# Antibody Fv variants against a biphenyl dioxygenase ferredoxin

The target was the ferredoxin subunit of biphenyl dioxygenase from Actinomycetaceae.

Target sequence (residues written without a prefix): MPEYFACTVDEVAPGDVHAVGIDIPGKPLPLAVALVHAETGNWFAVDNRCSHGRFKLAEGYVDGETLECTRHGSAFDLHTGQPLNPPASAPVKTYQVRVDGDDVYITVN

Starting Fv (heavy chain H: and light chain L:, each numbered sequentially): VH: EVQLVQSGAEVKKPGSSVKVSCKASGYTLGGLRIHWVRQAPGQGLEWIGEINLFTGRAKYNQKFKDRATLTVDKSTSTAYMELSSLRSEDTAVYYCARIPFGRNTESLRVWGQGTLVTVSS VL: DIQMTQSPSSVSASVGDRVTITCKASQSIRSWFAWYQQKPGKSPKLLIYKAGNLASGVPSRFSDSGSGTDFTLTISSLQPEDFATYFCQQYWSAPWTFGGGTKVEIK

All structures and binding effects described here were computed, and none was measured.

1. H:T55L, in CDR-H2, ranked far higher than the starting Fv and became the incumbent. Threonine and leucine both lay against E68, on a target strand. Elsewhere, L:R30 gained contact with V9, L:W32 lost contact with E11, and H:N104 lost its hydrogen bond to the V17 backbone. Leucine may have covered the aliphatic stem of E68 more fully, though the contacts did not explain so large a gain.

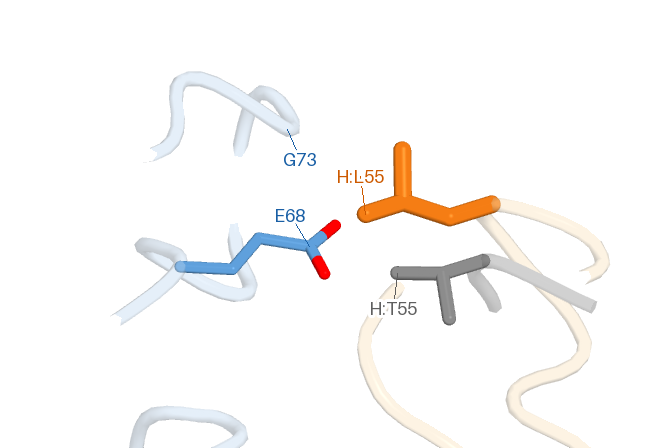
H:T55L beside target E68 and G73, with the old side chain in gray, the new one in orange and target residues in blue. Only one of the repeated predictions is pictured each time, with dashes for its possible hydrogen bonds; the text goes by what most predictions agree on, which may be fewer bonds.

2. H:R33V + L:W32M, in CDR-H1 and CDR-L1, sent computed binding sharply down, and the incumbent stayed. The arginine had rested on Y61, while the tryptophan had covered V12 and A13 and hydrogen-bonded to the D10 backbone. The mutant could not be placed reliably on the target. Valine lacks arginine's reach and methionine has no side-chain hydrogen-bond donor, so either replacement could have been responsible.

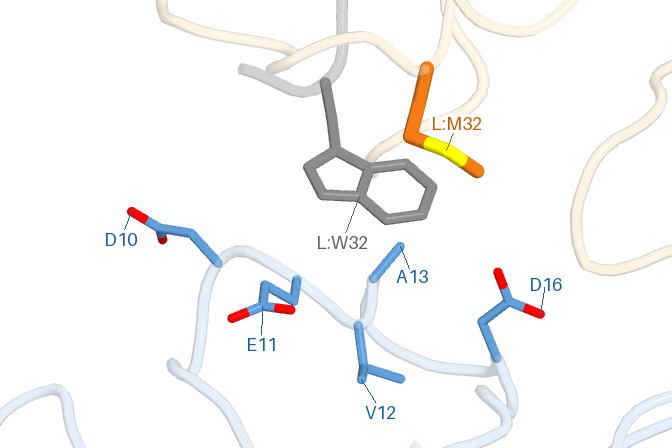
L:W32M with target D10, E11, V12, A13 and D16.

3. H:L55R + L:W92F, in CDR-H2 and CDR-L3, was a much poorer predicted binder and was set aside. H:L55 had touched E68, and L:W92 had spanned V9, A13, P14 and H37. No dependable model of the complex emerged, so it remained unknown whether the arginine could pair with E68. The smaller phenylalanine ring may have left part of the tryptophan's patch uncovered, but the two effects were not separated.

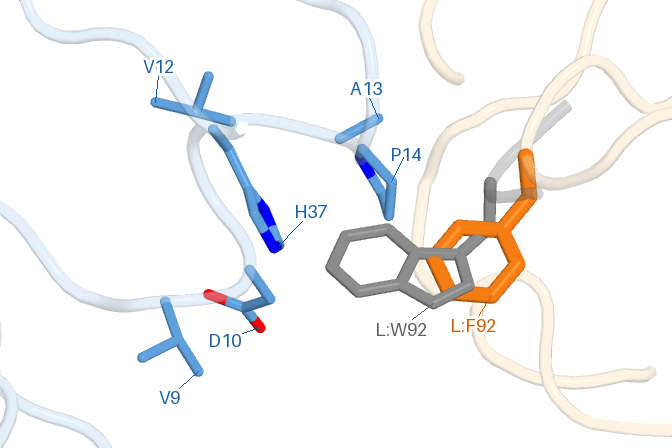
L:W92F among target V9, A13, P14 and H37.

4. L:R30Y, in CDR-L1, left computed binding about level, and the incumbent was kept. Arginine had contacted V9 and D10 in a target helix and formed a salt bridge with D102, whereas tyrosine touched only D10. L:S31 lost its hydrogen bonds to D10, and L:W92 gained contact with that residue. The salt bridge therefore appeared dispensable, at least with a large ring in its place.

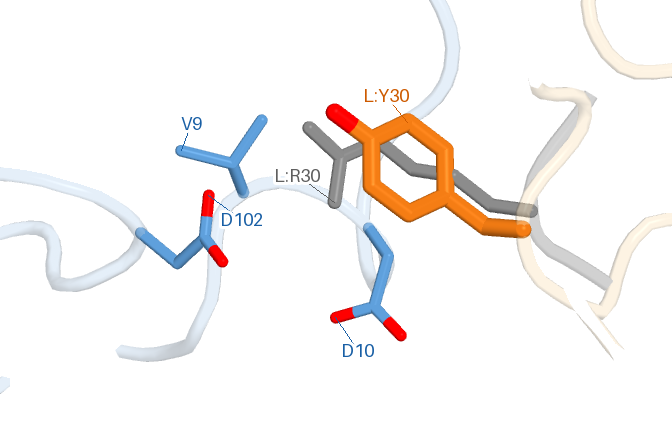
L:R30Y with target V9, D10 and D102.

5. H:N52F + H:F54E, both in CDR-H2, had a positive predicted effect, and the pair was carried forward. Where asparagine had met only Y61, H:F52 also reached the loop residues G60 and T70. H:F54 had touched G73, whereas H:E54 lay against T70, which H:L55 now contacted too. H:R33 lost its packing with Y61, and H:R57 its salt bridge with D63. Broader coverage around Y61 and T70 plausibly outweighed those losses, although neither replacement could be credited alone.

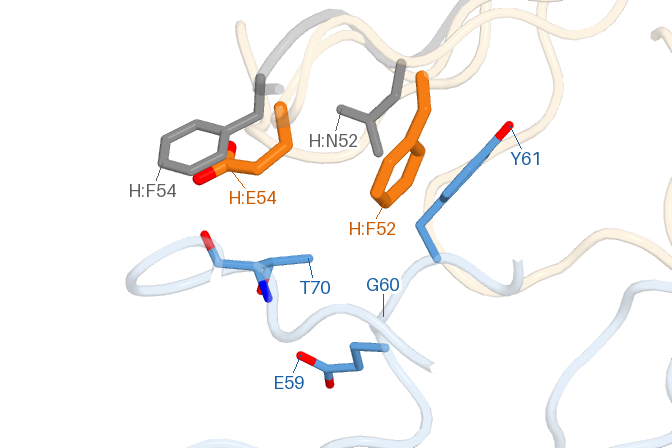
H:N52F + H:F54E near target E59, G60, Y61 and T70, with the old binder laid onto the new pose.

6. H:I99L, in CDR-H3, ranked about the same as the incumbent and was not adopted. Neither isomer made lasting contact with the target. Farther along the loop, H:R103 came to lie against H18 and hydrogen-bond to it, with no evident benefit. A conservative exchange outside the contact surface seemed to matter little.

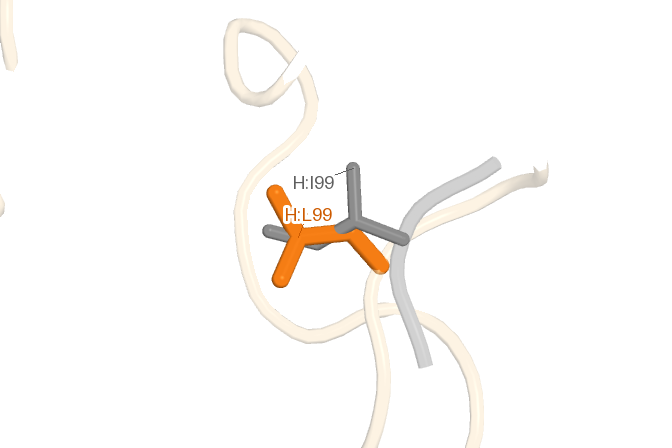
H:I99L, with no target residue near enough to be drawn.

7. H:N104V + L:R30L + L:W32Y + L:W92Y, spread over CDR-H3, CDR-L1 and CDR-L3, ranked far lower and was dropped. In the incumbent, H:N104 had hydrogen-bonded to D16, L:R30 had paired with D102, and the two tryptophans had covered the V12 to P14 loop. The mutant had no trustworthy bound arrangement. Valine and leucine cannot make those polar side-chain bonds, and tyrosine offers less surface than tryptophan, so several losses may have added up.

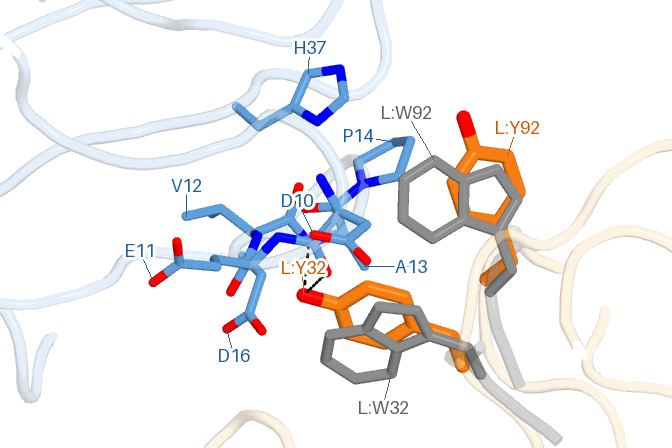
L:W32Y + L:W92Y along target D10 to P14, with D16 and H37.

8. With L:R30S + L:W92Y, in CDR-L1 and CDR-L3, computed binding went steeply down, leaving the incumbent in place. The old side chains had together contacted V9, D10, A13, P14, H37 and D102, but the mutant's placement was too uncertain to assign new contacts. Both replacements reduced side-chain size, which may have stripped too much from the light chain's side of the interface.

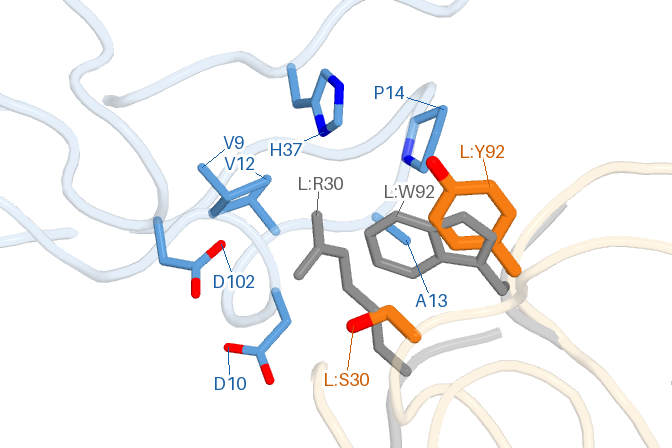
L:R30S + L:W92Y near target V9, D10, A13, P14, H37 and D102.

9. L:W92Y alone was a poorer predicted binder, so tryptophan was retained. Tyrosine kept the contact with P14 but lost A13 and H37, suggesting that the fused rings of tryptophan were needed to span the target loop and the neighboring strand. The decline was smaller than in mutant 8, which implied that L:R30S had carried a cost of its own in that pairing.

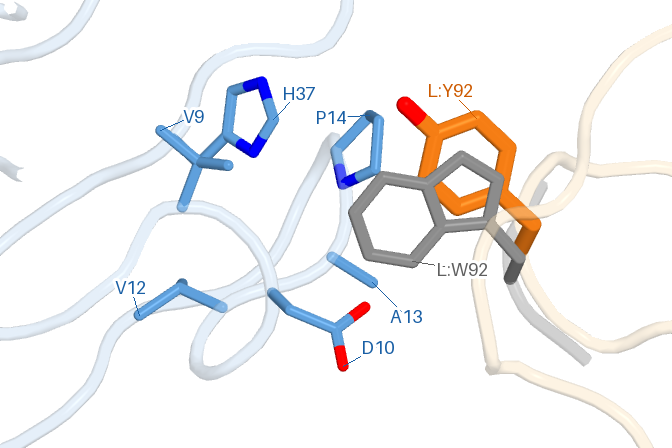
L:W92Y with target V9, A13, P14 and H37.

10. For H:I99L + H:N104V + L:R30L + L:W92Y, in CDR-H3, CDR-L1 and CDR-L3, the predicted effect was negative, and none was kept. H:V104 only grazed D16, where asparagine had made a hydrogen bond, and H:L99 stayed clear of the target. L:L30 held D10 but lost V9 and D102, while L:Y92 again reached only P14. L:S31 lost its backbone hydrogen bond to D10 as L:W32 gained a hydrogen bond to that residue. The fall was milder than in mutant 7, hinting that L:W32Y had been costly there, although the two also differed by H:I99L.

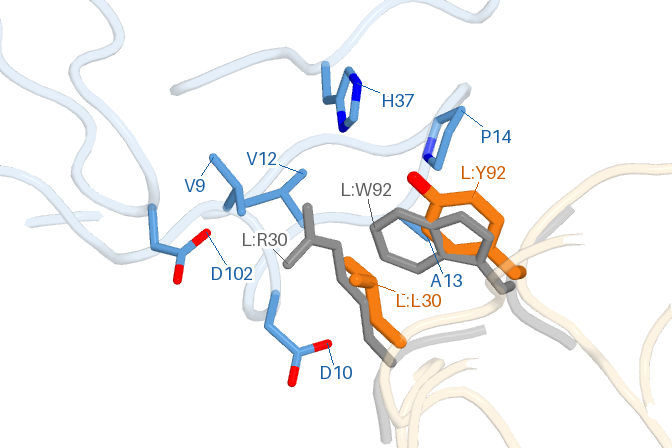
L:R30L + L:W92Y beside target V9, D10, A13, P14, H37 and D102.

11. H:R33I + H:F52R + H:K59T + L:S31E, in CDR-H1, CDR-H2 and CDR-L1, ranked much lower, and the incumbent stood. H:F52 had covered G60, Y61 and T70, while H:R33 had only brushed G60 and Y61. H:K59 had touched Y61, formed a salt bridge with E39 and hydrogen-bonded to the V62 backbone, and L:S31 had hydrogen-bonded to D10. With no reliable complex for the mutant, the cause remained open. Threonine was probably too short to stand in for lysine, and glutamate may have been repelled by D10.

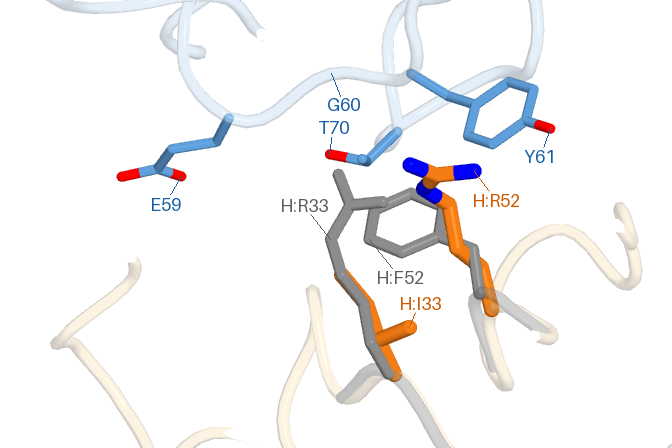
H:R33I + H:F52R near target E59, G60, Y61 and T70, with the mutant laid onto the earlier design's pose.

12. H:R57L + H:F101N + L:R30K + L:S31E, in CDR-H2, CDR-H3 and CDR-L1, had a strongly negative predicted effect and was discarded. H:R57 had leaned on Y61 and paired with E68, L:R30 and L:S31 had both engaged D10, and H:F101 had lacked a consistent partner. The mutant's binding mode was unresolved. Removing a positive charge near E68 while adding a negative one near D10 probably suited this acidic surface poorly, but no single replacement could be blamed.

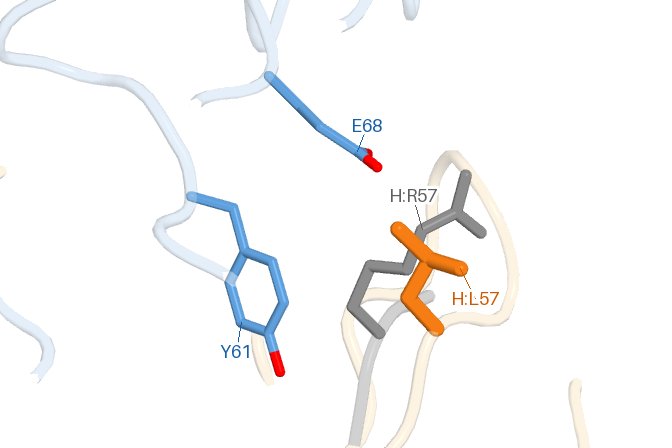
H:R57L with target Y61 and E68.

13. H:L55D, in CDR-H2, made a far poorer predicted binder, and leucine stayed. In place of leucine's contacts with E68 and T70, aspartate brought a negative charge close to E68. H:E54 also lost T70, and renewed contacts of H:R33 with Y61 and H:R57 with D63 did not compensate. Charge repulsion and lost nonpolar surface were the likely causes, in keeping with leucine's advantage over threonine.

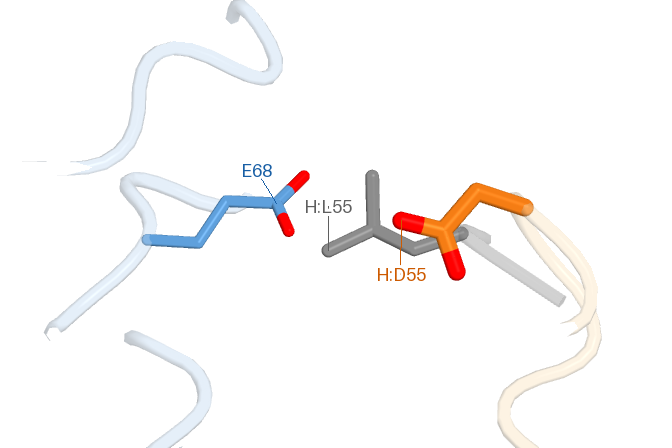
H:L55D beside target E68, with the old binder laid onto the new pose.

14. With L:W32K + L:W92V, in CDR-L1 and CDR-L3, computed binding went far down, and both tryptophans were kept. Together they had covered V12, A13, P14 and H37 and supplied a hydrogen bond to the D10 backbone. No credible placement was found for the mutant. A flexible, charged lysine and a small valine presumably could not reproduce those broad, flat surfaces, though the share of each was unknown.

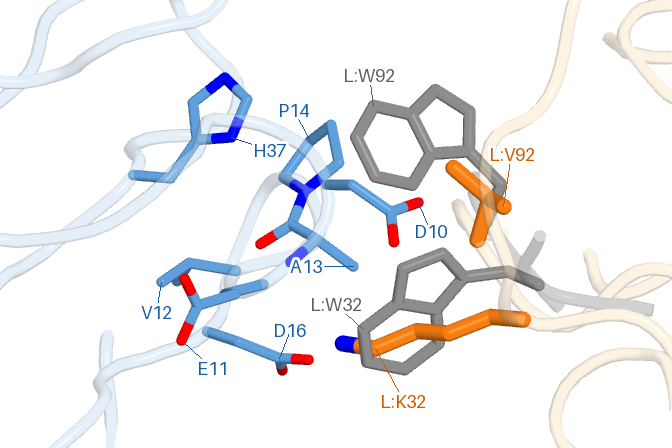
L:W32K + L:W92V near target D10 to P14 and H37, with the mutant laid onto the earlier design's pose.

15. H:R103K + H:S107G + L:R30Y + L:S93L, in CDR-H3, CDR-L1 and CDR-L3, ranked higher and became the incumbent. Neither heavy-chain position had a persistent target contact before or after. L:Y30 retained V9 and D10 and exchanged the D102 salt bridge for a hydrogen bond. L:L93 reached P14, which serine had not engaged, and L:W92 added V9. Since L:R30Y had been neutral on an earlier incumbent, the extra nonpolar contact at P14 was a plausible contributor, but it was not tested alone.

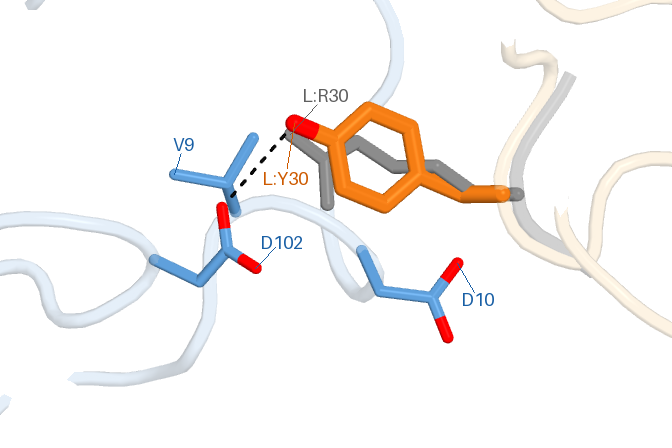
L:R30Y beside target V9, D10 and D102.

16. L:Y30V, in CDR-L1, ranked lower, and tyrosine remained. Valine touched D10 but reached neither V9 nor D102. L:S31 and L:K50 each lost a backbone-mediated hydrogen bond with D10, and L:W92 lost V9, while H:F52 gained G60. A short, branched side chain may have supported this region less well. Similar losses had been harmless in mutant 4, however, so the contacts were only a partial explanation.

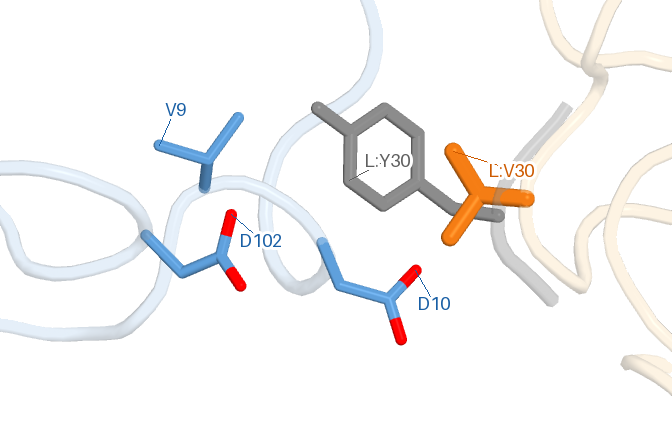
L:Y30V with target V9, D10 and D102.

The best design overall was mutant 15, which carried H:N52F + H:F54E + H:T55L + H:R103K + H:S107G + L:R30Y + L:S93L. It ranked far higher than the starting Fv, and its interface was predicted with confidence.

Final Fv: VH: EVQLVQSGAEVKKPGSSVKVSCKASGYTLGGLRIHWVRQAPGQGLEWIGEIFLELGRAKYNQKFKDRATLTVDKSTSTAYMELSSLRSEDTAVYYCARIPFGKNTEGLRVWGQGTLVTVSS VL: DIQMTQSPSSVSASVGDRVTITCKASQSIYSWFAWYQQKPGKSPKLLIYKAGNLASGVPSRFSDSGSGTDFTLTISSLQPEDFATYFCQQYWLAPWTFGGGTKVEIK

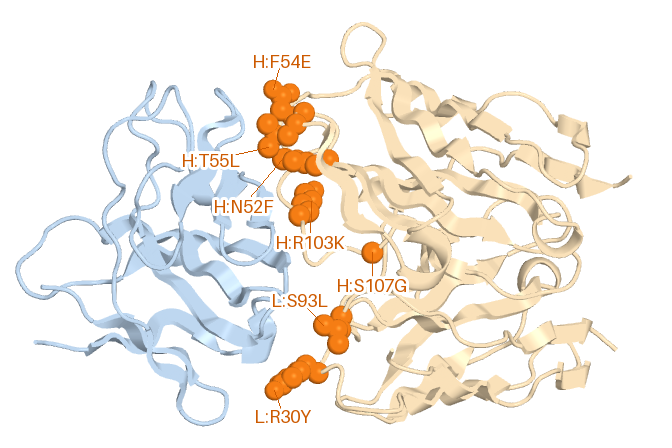
The whole final complex, with the target in pale blue, the binder in pale orange and side chains that differ from the start as orange spheres.

The predictions favored a binder that covered two target patches with large nonpolar side chains and met the surrounding acids with basic or hydrogen-bonding groups. Around Y61, E68 and T70, the clearest preference was for leucine at H:55, over threonine and aspartate. H:F52 and H:E54 were favored as a pair. H:R57 and H:K59 supplied salt bridges to E68 and E39, while H:R33 lay against Y61 and H:F101 against E59, although these four were never varied singly.

Along V9 to P14, the predictions favored tryptophan at L:92 and, on less direct evidence, at L:32. Position L:30 suited a large side chain with a polar tip, either tyrosine or arginine. L:S31 and L:K50 provided polar partners for D10, and leucine at L:93 may have helped by covering P14. The changes to avoid were an acid at H:55, smaller residues in place of either tryptophan, a short side chain at L:30 and, judging only from combined replacements, an acid at L:31 or the loss of the basic residues in CDR-H2.